# Reworking a minibinder's contact surface on a Sphingomonas metallophosphoesterase

The target is a metallophosphoesterase family protein from Sphingomonas; the sequence shown may be one domain of it.

Target sequence: MTVLFTADTHFGDHRTINIQKRPFDSVAAMDAVLIKRWNAVVGPGDIVWHLGDVARRAADVPALLARLHGTKHLLRGNTDPDATADAPGWASVASYAEIDLAGHRLIMCHYPFRSWNGQHRRALNLHGHSHGRLKPVLRQYDVGVDARGFTPVTLEQIIAA

Starting binder, 94 residues: DDDDFDDLSEEEMAALMEELIKKLRKAAKEGNLKKAEKLAEDFKKKAKNRYHLFLVPDRSPDGSKVKLLLRIYKKSDPPEMVAKFDGEIDLKNQ

Co-folded model of the target and the binder:
């Protein structure tokens, strides 16, 4: 069992390709790569935390979740509508989480924080939203696909970077 | 104006957050997780334009206790933590 993190997939969202300069010729090509790279690293018994901004169309989310491996937890951003959050296929839905993993305390939300619980005690802030453009801050990590090669990542990979 | 907090001063908000924490502490002493969740949800709805409010219940493996974490962040860019509470609920009667 492996725990992985991702955010900002924006499945089906052709505007994100243009705004974030994603290297895809079409939304269909982007979605295919996102699914392929997810399933290349995520097995059926693995856990994925998705830190928000899932898809343009909530109606697509049930089918997307059925195609993606692993047990999936959503931390919704304010741009994930109720229909996305209510879709079948999420093991849990929240807006915020604190978990312990591999000796680290993780403070997780779609948004990066200027300050977070346990920051002075070396707690890590994992986030999306910034699309790889936020200036680095100690122990704060963008796990979004724009920062992570369009692939979910492990905590070991996050810390090593 | 339906009881939202949009026009309150920072000092008034700090007082309301302290009042919420007192009520959460009382609910935790009473073993009443449902009351704690209701208090936090009501506050969250009134504060939604200014604050992110998170209530995180974490159950012990045997189900006898819940760690109850409150975190409130001001909706600045990026958000800043302005209040927190750590409590524990003993679920004596399940």
């Amino acid at each position: 069992m492996t725990v992985l993190f991702t955010a900002d997939t924006h499945f089906g969202d052709h505007r994100t390709i243009n705004i974030q300069k994603r290297p895809f010729d079409s939304v269909a090509a982007m979605d295919a790569v996102l699914i392929k790279r997810w399933n290349a690293v995520v097995g059926p018994g693995d856990i994925v935390w998705h830190l928000g901004d899932v898809a343009r169309r909530a109606a697509d989310v049930p089918a997307l979740l059925a195609r993606l491996h692993g047990t999936k937890h959503l931390l919704r951003g304010n741009t994930d509508p109720d229909a996305t959050a209510d879709a079948p296929g999420w093991a849990s839905v929240a807006s915020y989480a604190e978990i312990d993993l591999a000796g680290h305390r993780l403070i997780m939300c779609h948004y990066p924080f200027r300050s977070w619980n346990g920051q002075h005690r070396r707690a890590l802030n994992l986030h999306g939203h910034s699309h790889g453009r936020l200036k680095p801050v100690l122990r704060q990590y963008d796990v979004g696909v724009d920062a992570r090669g369009f692939t979910p990542v492990t905590l070991e990979q996050i810390i090593a970077a | 104006d339906d009881d939202d907090f949009d026009d309150l001063s920072e000092e008034e908000m700090a007082a309301l957050m302290e009042e919420l924490i007192k009520k959460l502490r009382k609910a935790a002493k009473e073993g009443n997780l449902k009351k704690a969740e209701k208090l936090a949800e009501d506050f969250k709805k009134k504060a939604k334009n200014r604050y992110h409010l998170f209530l995180v219940p974490d159950r012990s493996p045997d189900g006898s206790k819940v760690k109850l974490l409150l975190r409130i962040y001001k909706k600045s860019d990026p958000p800043e933590m302005v209040a927190k509470f750590d409590g524990e609920i003993d679920l004596k009667n399940q």

Nothing here was tested at the bench: the structures, and every effect on binding, are a model's predictions.

## The loop at 77 to 79 and its neighbors

The first mutant combined two neighboring substitutions in the binder, Pro79 to Gly in the loop before strand 3 and Glu80 to Asp at the start of that strand. It was predicted to bind the target far worse, and the starting design remained the incumbent. Pro79 had lain against the target's Phe113 and shared a backbone-to-backbone hydrogen bond with Arg114, while Glu80 formed a salt bridge with Arg114. The model could not place either new residue reliably. Glycine has no side chain to offer Phe113, which may have contributed, but the pair cannot be separated.

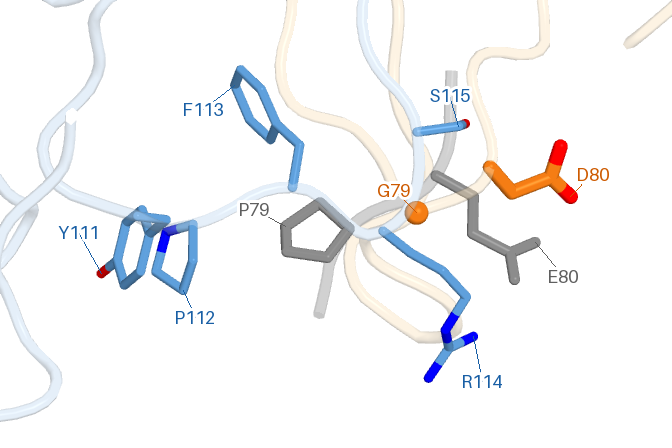
Pro79 to Gly and Glu80 to Asp, laid onto the earlier design's pose, near target residues Phe113, Arg114 and Ser115; the old side chains are gray, the new ones orange and the target's residues blue. Dashes in these pictures mark polar contacts in a single prediction; the discussion ignores those that don't recur across predictions.

Next came Asp77 to Asn, in the same binder loop. In this mutant the bond with the target was predicted to be far weaker than in the incumbent, which stayed in place. The backbone of Asp77 had hydrogen-bonded to the target's Arg114, and Asn77 could not be positioned with confidence. Asparagine has the same backbone and nearly the same size, so the likelier loss is the negative charge close to a positive arginine.

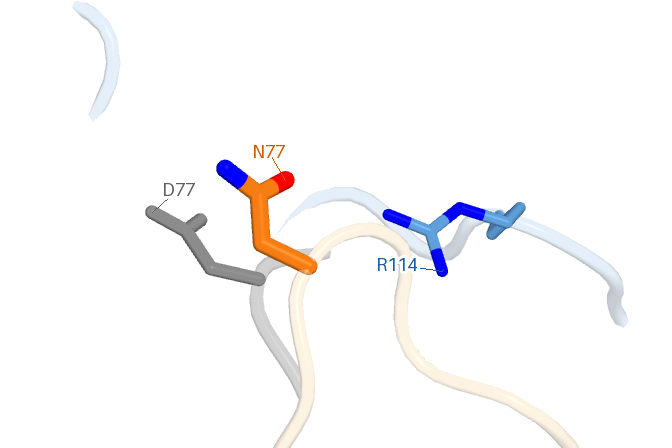
Asp77 to Asn, laid onto the earlier design's pose, beside the target's Arg114.

Another double mutant paired Phe54 to Leu, in strand 1, with Pro78 to Tyr, in the loop. The predicted effect on binding was negative, and neither substitution was kept. Phe54 had covered the target's Ser95, Tyr96 and Cys109, and Pro78 had touched Phe113 and Arg114. Neither replacement had a trustworthy position, so the contacts don't show which of the two did the harm.

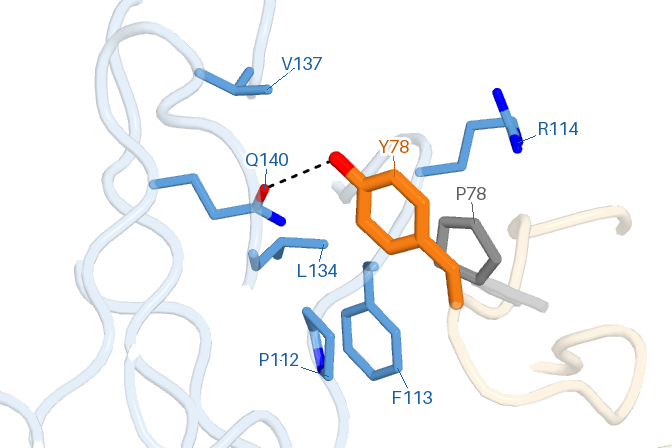
Pro78 to Tyr, with target residues Pro112, Phe113, Arg114 and Gln140 among those drawn.

## The aromatic residues of strands 1 and 2, and loop position 78

Tyr73 to Phe, in strand 2 of the binder, removed a single hydroxyl group. The substitution was predicted to strengthen binding, and the mutant became the new incumbent. Phe73 rested against the same two target residues as Tyr73 had, Tyr96 and Phe113. The tyrosine's hydroxyl had made no recorded hydrogen bond to the target, so the gain plausibly came from no longer placing a polar group against aromatic neighbors.

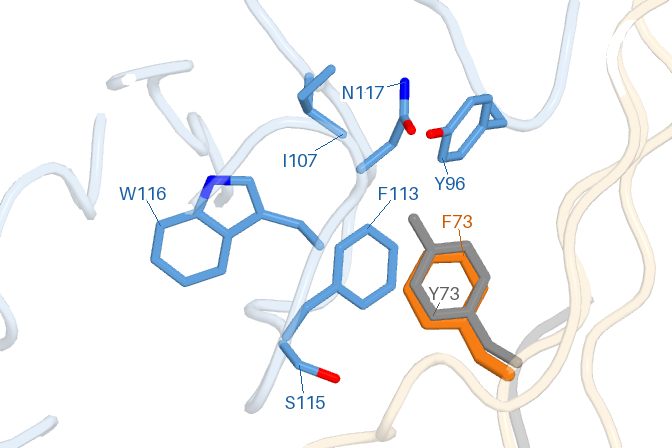
Tyr73 to Phe, near target residues Tyr96 and Phe113.

Two aromatic positions then changed together: Phe54 to Asn in strand 1 and Phe73 to Leu in strand 2. With both installed, the mutant was expected to prove a far inferior binder, and the incumbent held. Phe54 had been in contact with the target's Ser95, Tyr96 and Cys109, and Phe73 with Tyr96 and Phe113. Neither new side chain was placed reliably. Two aromatic rings were lost from a largely aromatic surface, and asparagine is polar as well, but the blame cannot be divided.

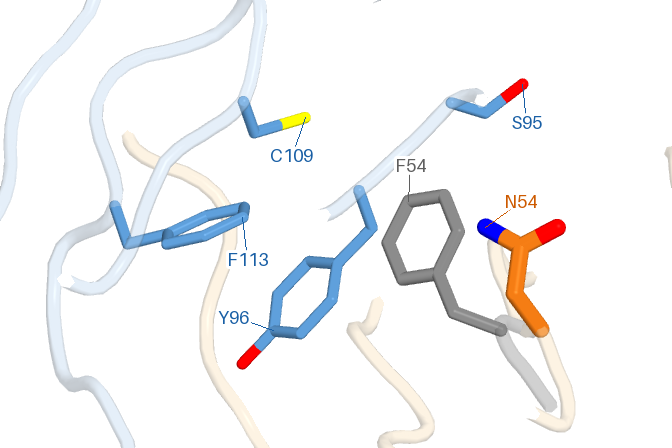
Phe54 to Asn, laid onto the earlier design's pose, near target residues Ser95, Tyr96 and Cys109.

In the following mutant, Pro78 to Tyr was made alone, on the incumbent carrying Phe73. After this substitution the binder was predicted to hold the target more strongly, and Tyr78 was carried forward. Pro78 had touched only Phe113 and Arg114 on the target. Tyr78 kept both, reached Pro112 and Gln140 as well, and formed a hydrogen bond with Gln140. A larger aromatic side chain with a hydroxyl suits a patch offering both nonpolar and polar partners, which probably explains the gain.

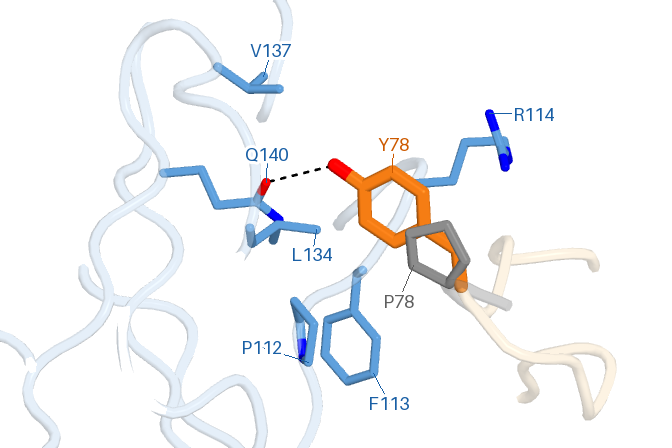
Pro78 to Tyr, near target residues Pro112, Phe113, Arg114 and Gln140.

## Strands 1 and 3, and the loop between strands 2 and 3

Phe54 to Met put a flexible, nonaromatic side chain into strand 1. This mutant was predicted to bind far worse, so Phe54 stayed. Met54 still met the target's Tyr96 but lost Ser95. Elsewhere, the binder's Asp77 gained a hydrogen bond to the target's His129, while Met81 lost its backbone hydrogen bond to Ser115 and its contact with Trp116. The likely reason is that methionine cannot replace the flat ring that phenylalanine sets against Tyr96.

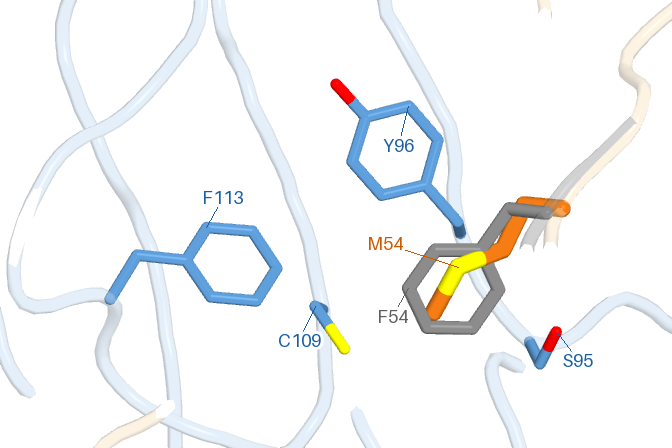
Phe54 to Met, near target residues Ser95, Tyr96 and Cys109.

Met81 to Val shortened a side chain in strand 3. The bond with the target was modelled as far weaker than the incumbent's, and the substitution was dropped. Met81 had hydrogen-bonded to the target's Ser115 through its backbone and had lain against Trp116 and Asn117. Val81 touched only Ser115, without that hydrogen bond. Valine is probably too short to cover Trp116 and Asn117.

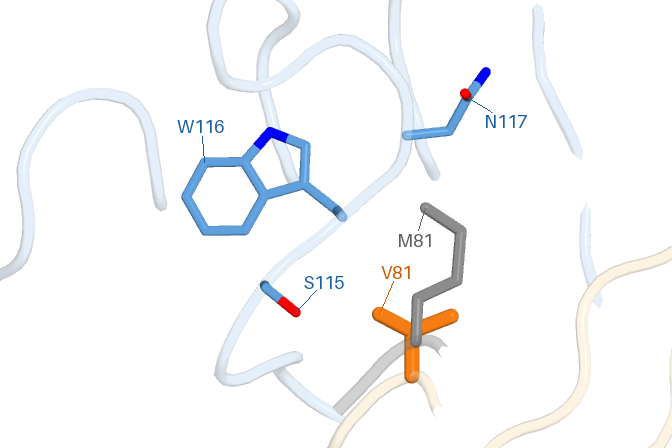
Met81 to Val, near target residues Ser115, Trp116 and Asn117.

Tyr78 to Asp replaced the loop's aromatic side chain with a small, charged one. Its predicted effect on binding was strongly negative, and Tyr78 was retained. Tyr78 had contacted the target's Pro112, Phe113, Arg114 and Gln140, with a hydrogen bond to the last; Asp78 had no dependable position. A negative charge might have been expected to suit Arg114, but it evidently did not make up for the missing ring, by inference because aspartate has little to offer Pro112 and Phe113.

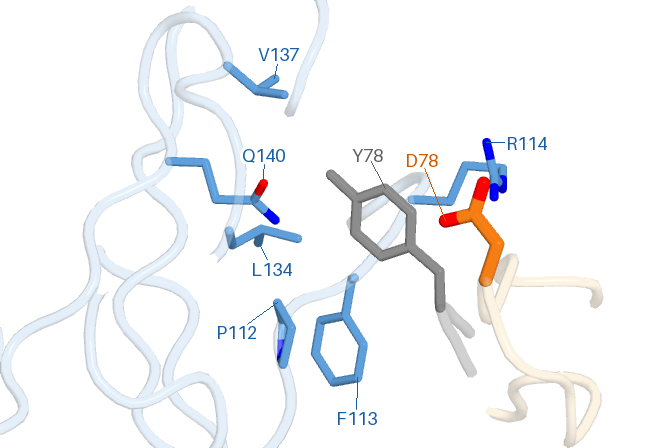
Tyr78 to Asp, laid onto the earlier design's pose, near target residues Pro112, Phe113, Arg114 and Gln140.

## Across the three strands

Phe54 to Leu was next paired with Arg71 to Asn, in strand 2. Together they were predicted to weaken binding greatly, and the incumbent was unchanged. Phe54 had covered Ser95 and Tyr96 of the target, and Arg71 had made a salt bridge with Glu98 while lying against Tyr96 and Asn117. Neither new residue settled into a reliable pose. Asparagine is uncharged and cannot form that salt bridge, a plausible part of the loss, though this mutant cannot say how large a part.

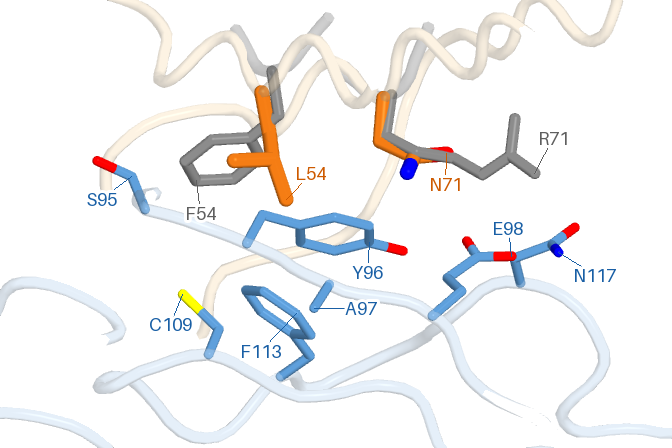
Phe54 to Leu and Arg71 to Asn, laid onto the earlier design's pose, near target residues Ser95, Tyr96, Glu98 and Asn117.

Leu69 to Ile, in strand 2, came together with Glu80 to Lys, in strand 3. With both installed, the binder was predicted to prove far inferior, and neither was adopted. In the incumbent, Leu69 had only grazed the target's Glu98 and Arg105, and Glu80 had come just within reach of Arg114 and Ser115. The new residues were not placed confidently. Lys80 would bring a positive charge toward the positive Arg114, a likely source of repulsion, but the pair alone does not prove it.

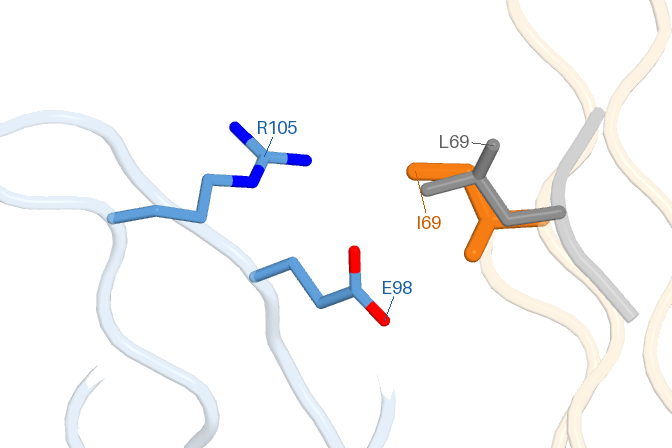
Leu69 to Ile, laid onto the earlier design's pose, near target residues Glu98 and Arg105.

Phe73 to Leu was then made on its own in strand 2. Following it, the mutant was expected to bind far more weakly, and Phe73 stayed. Leu73 kept its contact with the target's Phe113 but lost Tyr96; Glu80 meanwhile gained contact with Arg114. The probable reason is the loss of an aromatic ring that had served two aromatic neighbors at once.

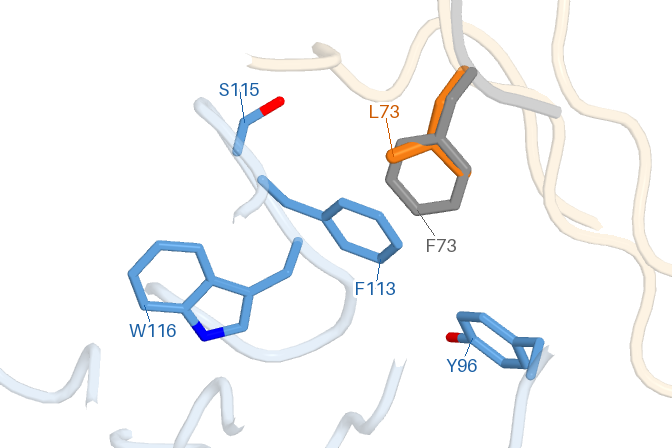
Phe73 to Leu, near target residues Tyr96 and Phe113.

Pro57 to Ala, in strand 1, was combined with Met81 to Leu, in strand 3. The predicted result was stronger binding, and this mutant became the incumbent with both substitutions. Residue 57 had no steady contact with the target before or after. Leu81 kept its neighbors Trp116 and Asn117 and the backbone hydrogen bond to Ser115, and added a backbone-to-backbone hydrogen bond with Ser115. The contacts point toward Leu81, but neither change was tried alone, so Ala57 may have helped.

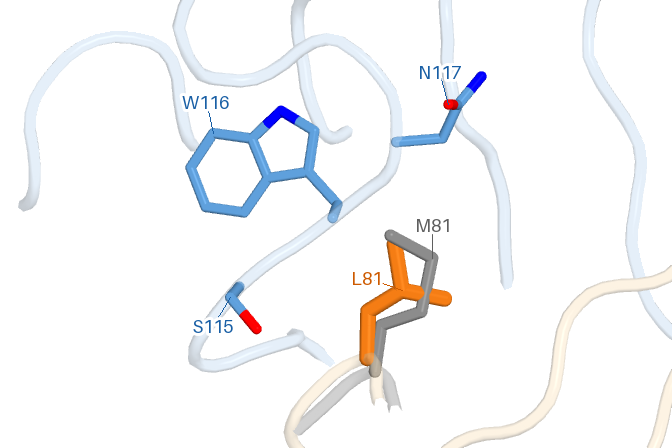
Met81 to Leu, near target residues Ser115, Trp116 and Asn117.

## Strand 1 again, the outlying positions, and the start of strand 3

Phe54 to Leu was now made by itself. In this mutant the bond with the target was predicted to be far weaker than in the incumbent, which kept Phe54. The phenylalanine had covered the target's Ser95, Tyr96 and Cys109, and Leu54 could not be placed with confidence. Leucine is nonpolar too, so the missing quality is probably the aromatic ring.

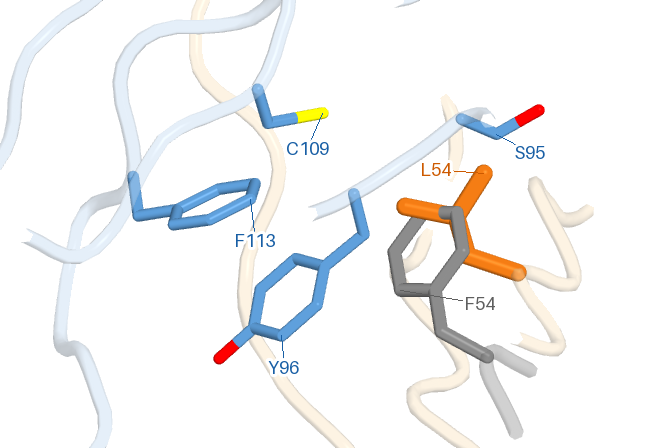
Phe54 to Leu, near target residues Ser95, Tyr96 and Cys109.

Leu69 to Ile was also made alone. The predicted effect on binding was roughly neutral, and the incumbent kept Leu69. Leu69 had rested against the target's Glu98, and Ile69 only skimmed it. Two nonpolar side chains of equal size beside a charged residue probably differ little. This also shifts suspicion for the earlier double mutant toward Lys80, although the incumbent had changed in between.

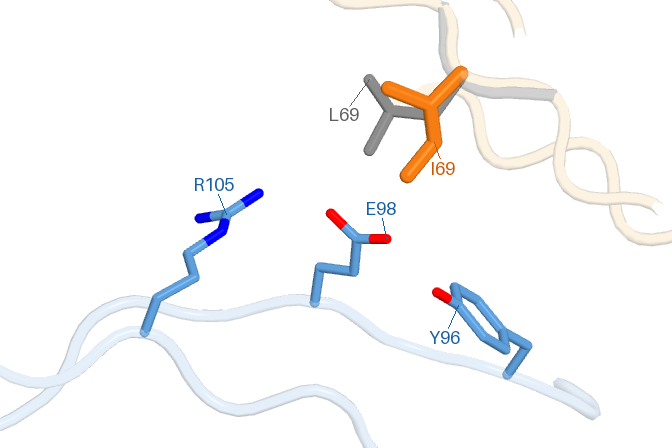
Leu69 to Ile, near target residues Tyr96, Glu98 and Arg105.

Asp7 to Gly altered a loop near the start of the binder. It was predicted to leave binding about unchanged, and it was not carried forward. Neither residue had a steady contact with the target, which fits the result.

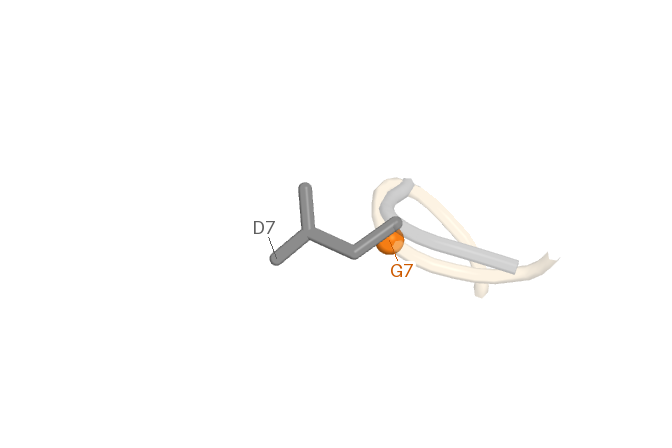
Asp7 to Gly, with no target residue close enough to be drawn.

Glu41 to Asp, in helix 2, was joined to Leu69 to Ile. With both installed, the binder was expected to prove about equivalent, and the incumbent stood. Residue 41 had no steady target contact in either form, and Ile69 again came only marginally near Glu98.

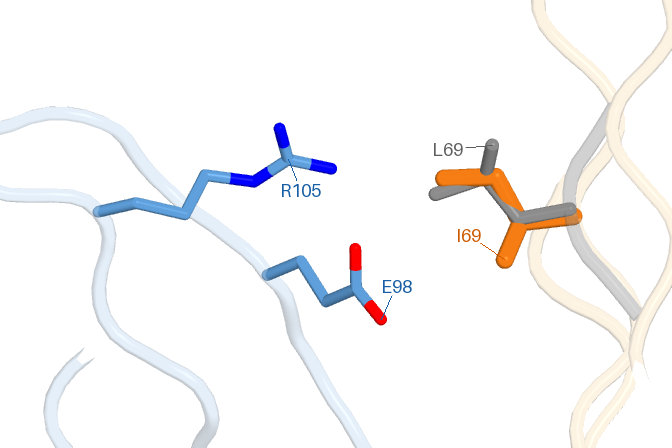
Leu69 to Ile, near target residues Glu98 and Arg105.

Glu80 to Leu placed a nonpolar side chain at the start of strand 3. After this substitution the mutant was predicted to bind far more weakly, and Glu80 was kept. Glu80 had sat at the margin of the target's Arg114 and Ser115; Leu80 had no steady contact. The whole pose shifted, costing Leu81 its backbone-to-backbone hydrogen bond with Ser115 and moving Lys84 away from the like-charged Arg121. Losing a negative charge near Arg114 is a plausible cause.

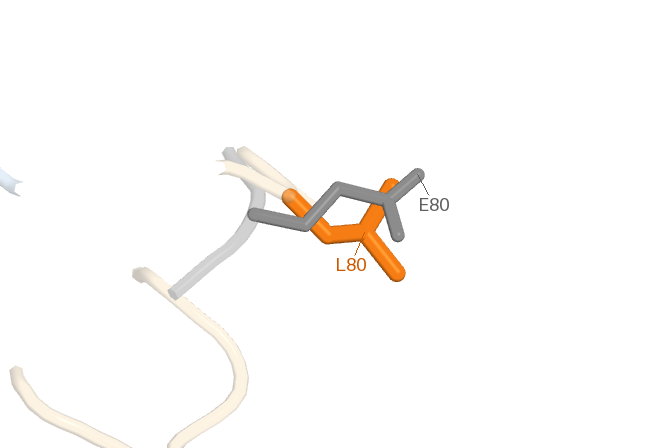
Glu80 to Leu, with the old binder laid onto the new pose and no target residue close enough to be drawn.

## The resulting design

The best design overall carried Tyr73 to Phe, Pro78 to Tyr, Pro57 to Ala and Met81 to Leu. It was predicted to bind far better than the starting design, through an interface modelled with confidence.

Final binder: DDDDFDDLSEEEMAALMEELIKKLRKAAKEGNLKKAEKLAEDFKKKAKNRYHLFLVADRSPDGSKVKLLLRIFKKSDYPELVAKFDGEIDLKNQ

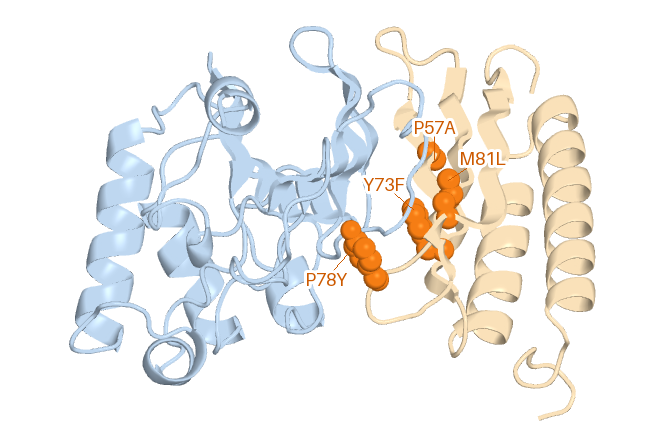
The whole final complex, with the target in pale blue, the binder in pale orange and the side chains that differ from the start as orange spheres.

## What this target wants from a binder

The predictions favor aromatic rings at binder positions 54 and 73, facing the target's Tyr96, with Phe113 also beside residue 73. At 54, leucine and methionine each fell far short alone. At 73, phenylalanine was preferred to tyrosine, and leucine did poorly.

Position 78 favors tyrosine, which spans Pro112, Phe113 and Arg114 and hydrogen-bonds to Gln140; proline was predicted to be weaker and aspartate much weaker. Position 81 needs a nonpolar side chain long enough to reach Trp116 and Asn117. Valine was too little, and leucine looks better than methionine, though it arrived with Ala57.

Near Arg114, negative charge appears to help. Asp77 is best left alone, and so is Glu80: leucine there was predicted to be costly, and lysine probably was too. Pro79 also seems worth keeping, though it was changed only alongside Glu80. Arg71 has a salt bridge with Glu98 worth preserving, but its own contribution was never isolated.

Position 69 tolerates leucine or isoleucine, and positions 7 and 41, away from the target, offered no predicted gain. The main things to avoid are trading the aromatic residues for aliphatic ones and removing negative charge beside Arg114.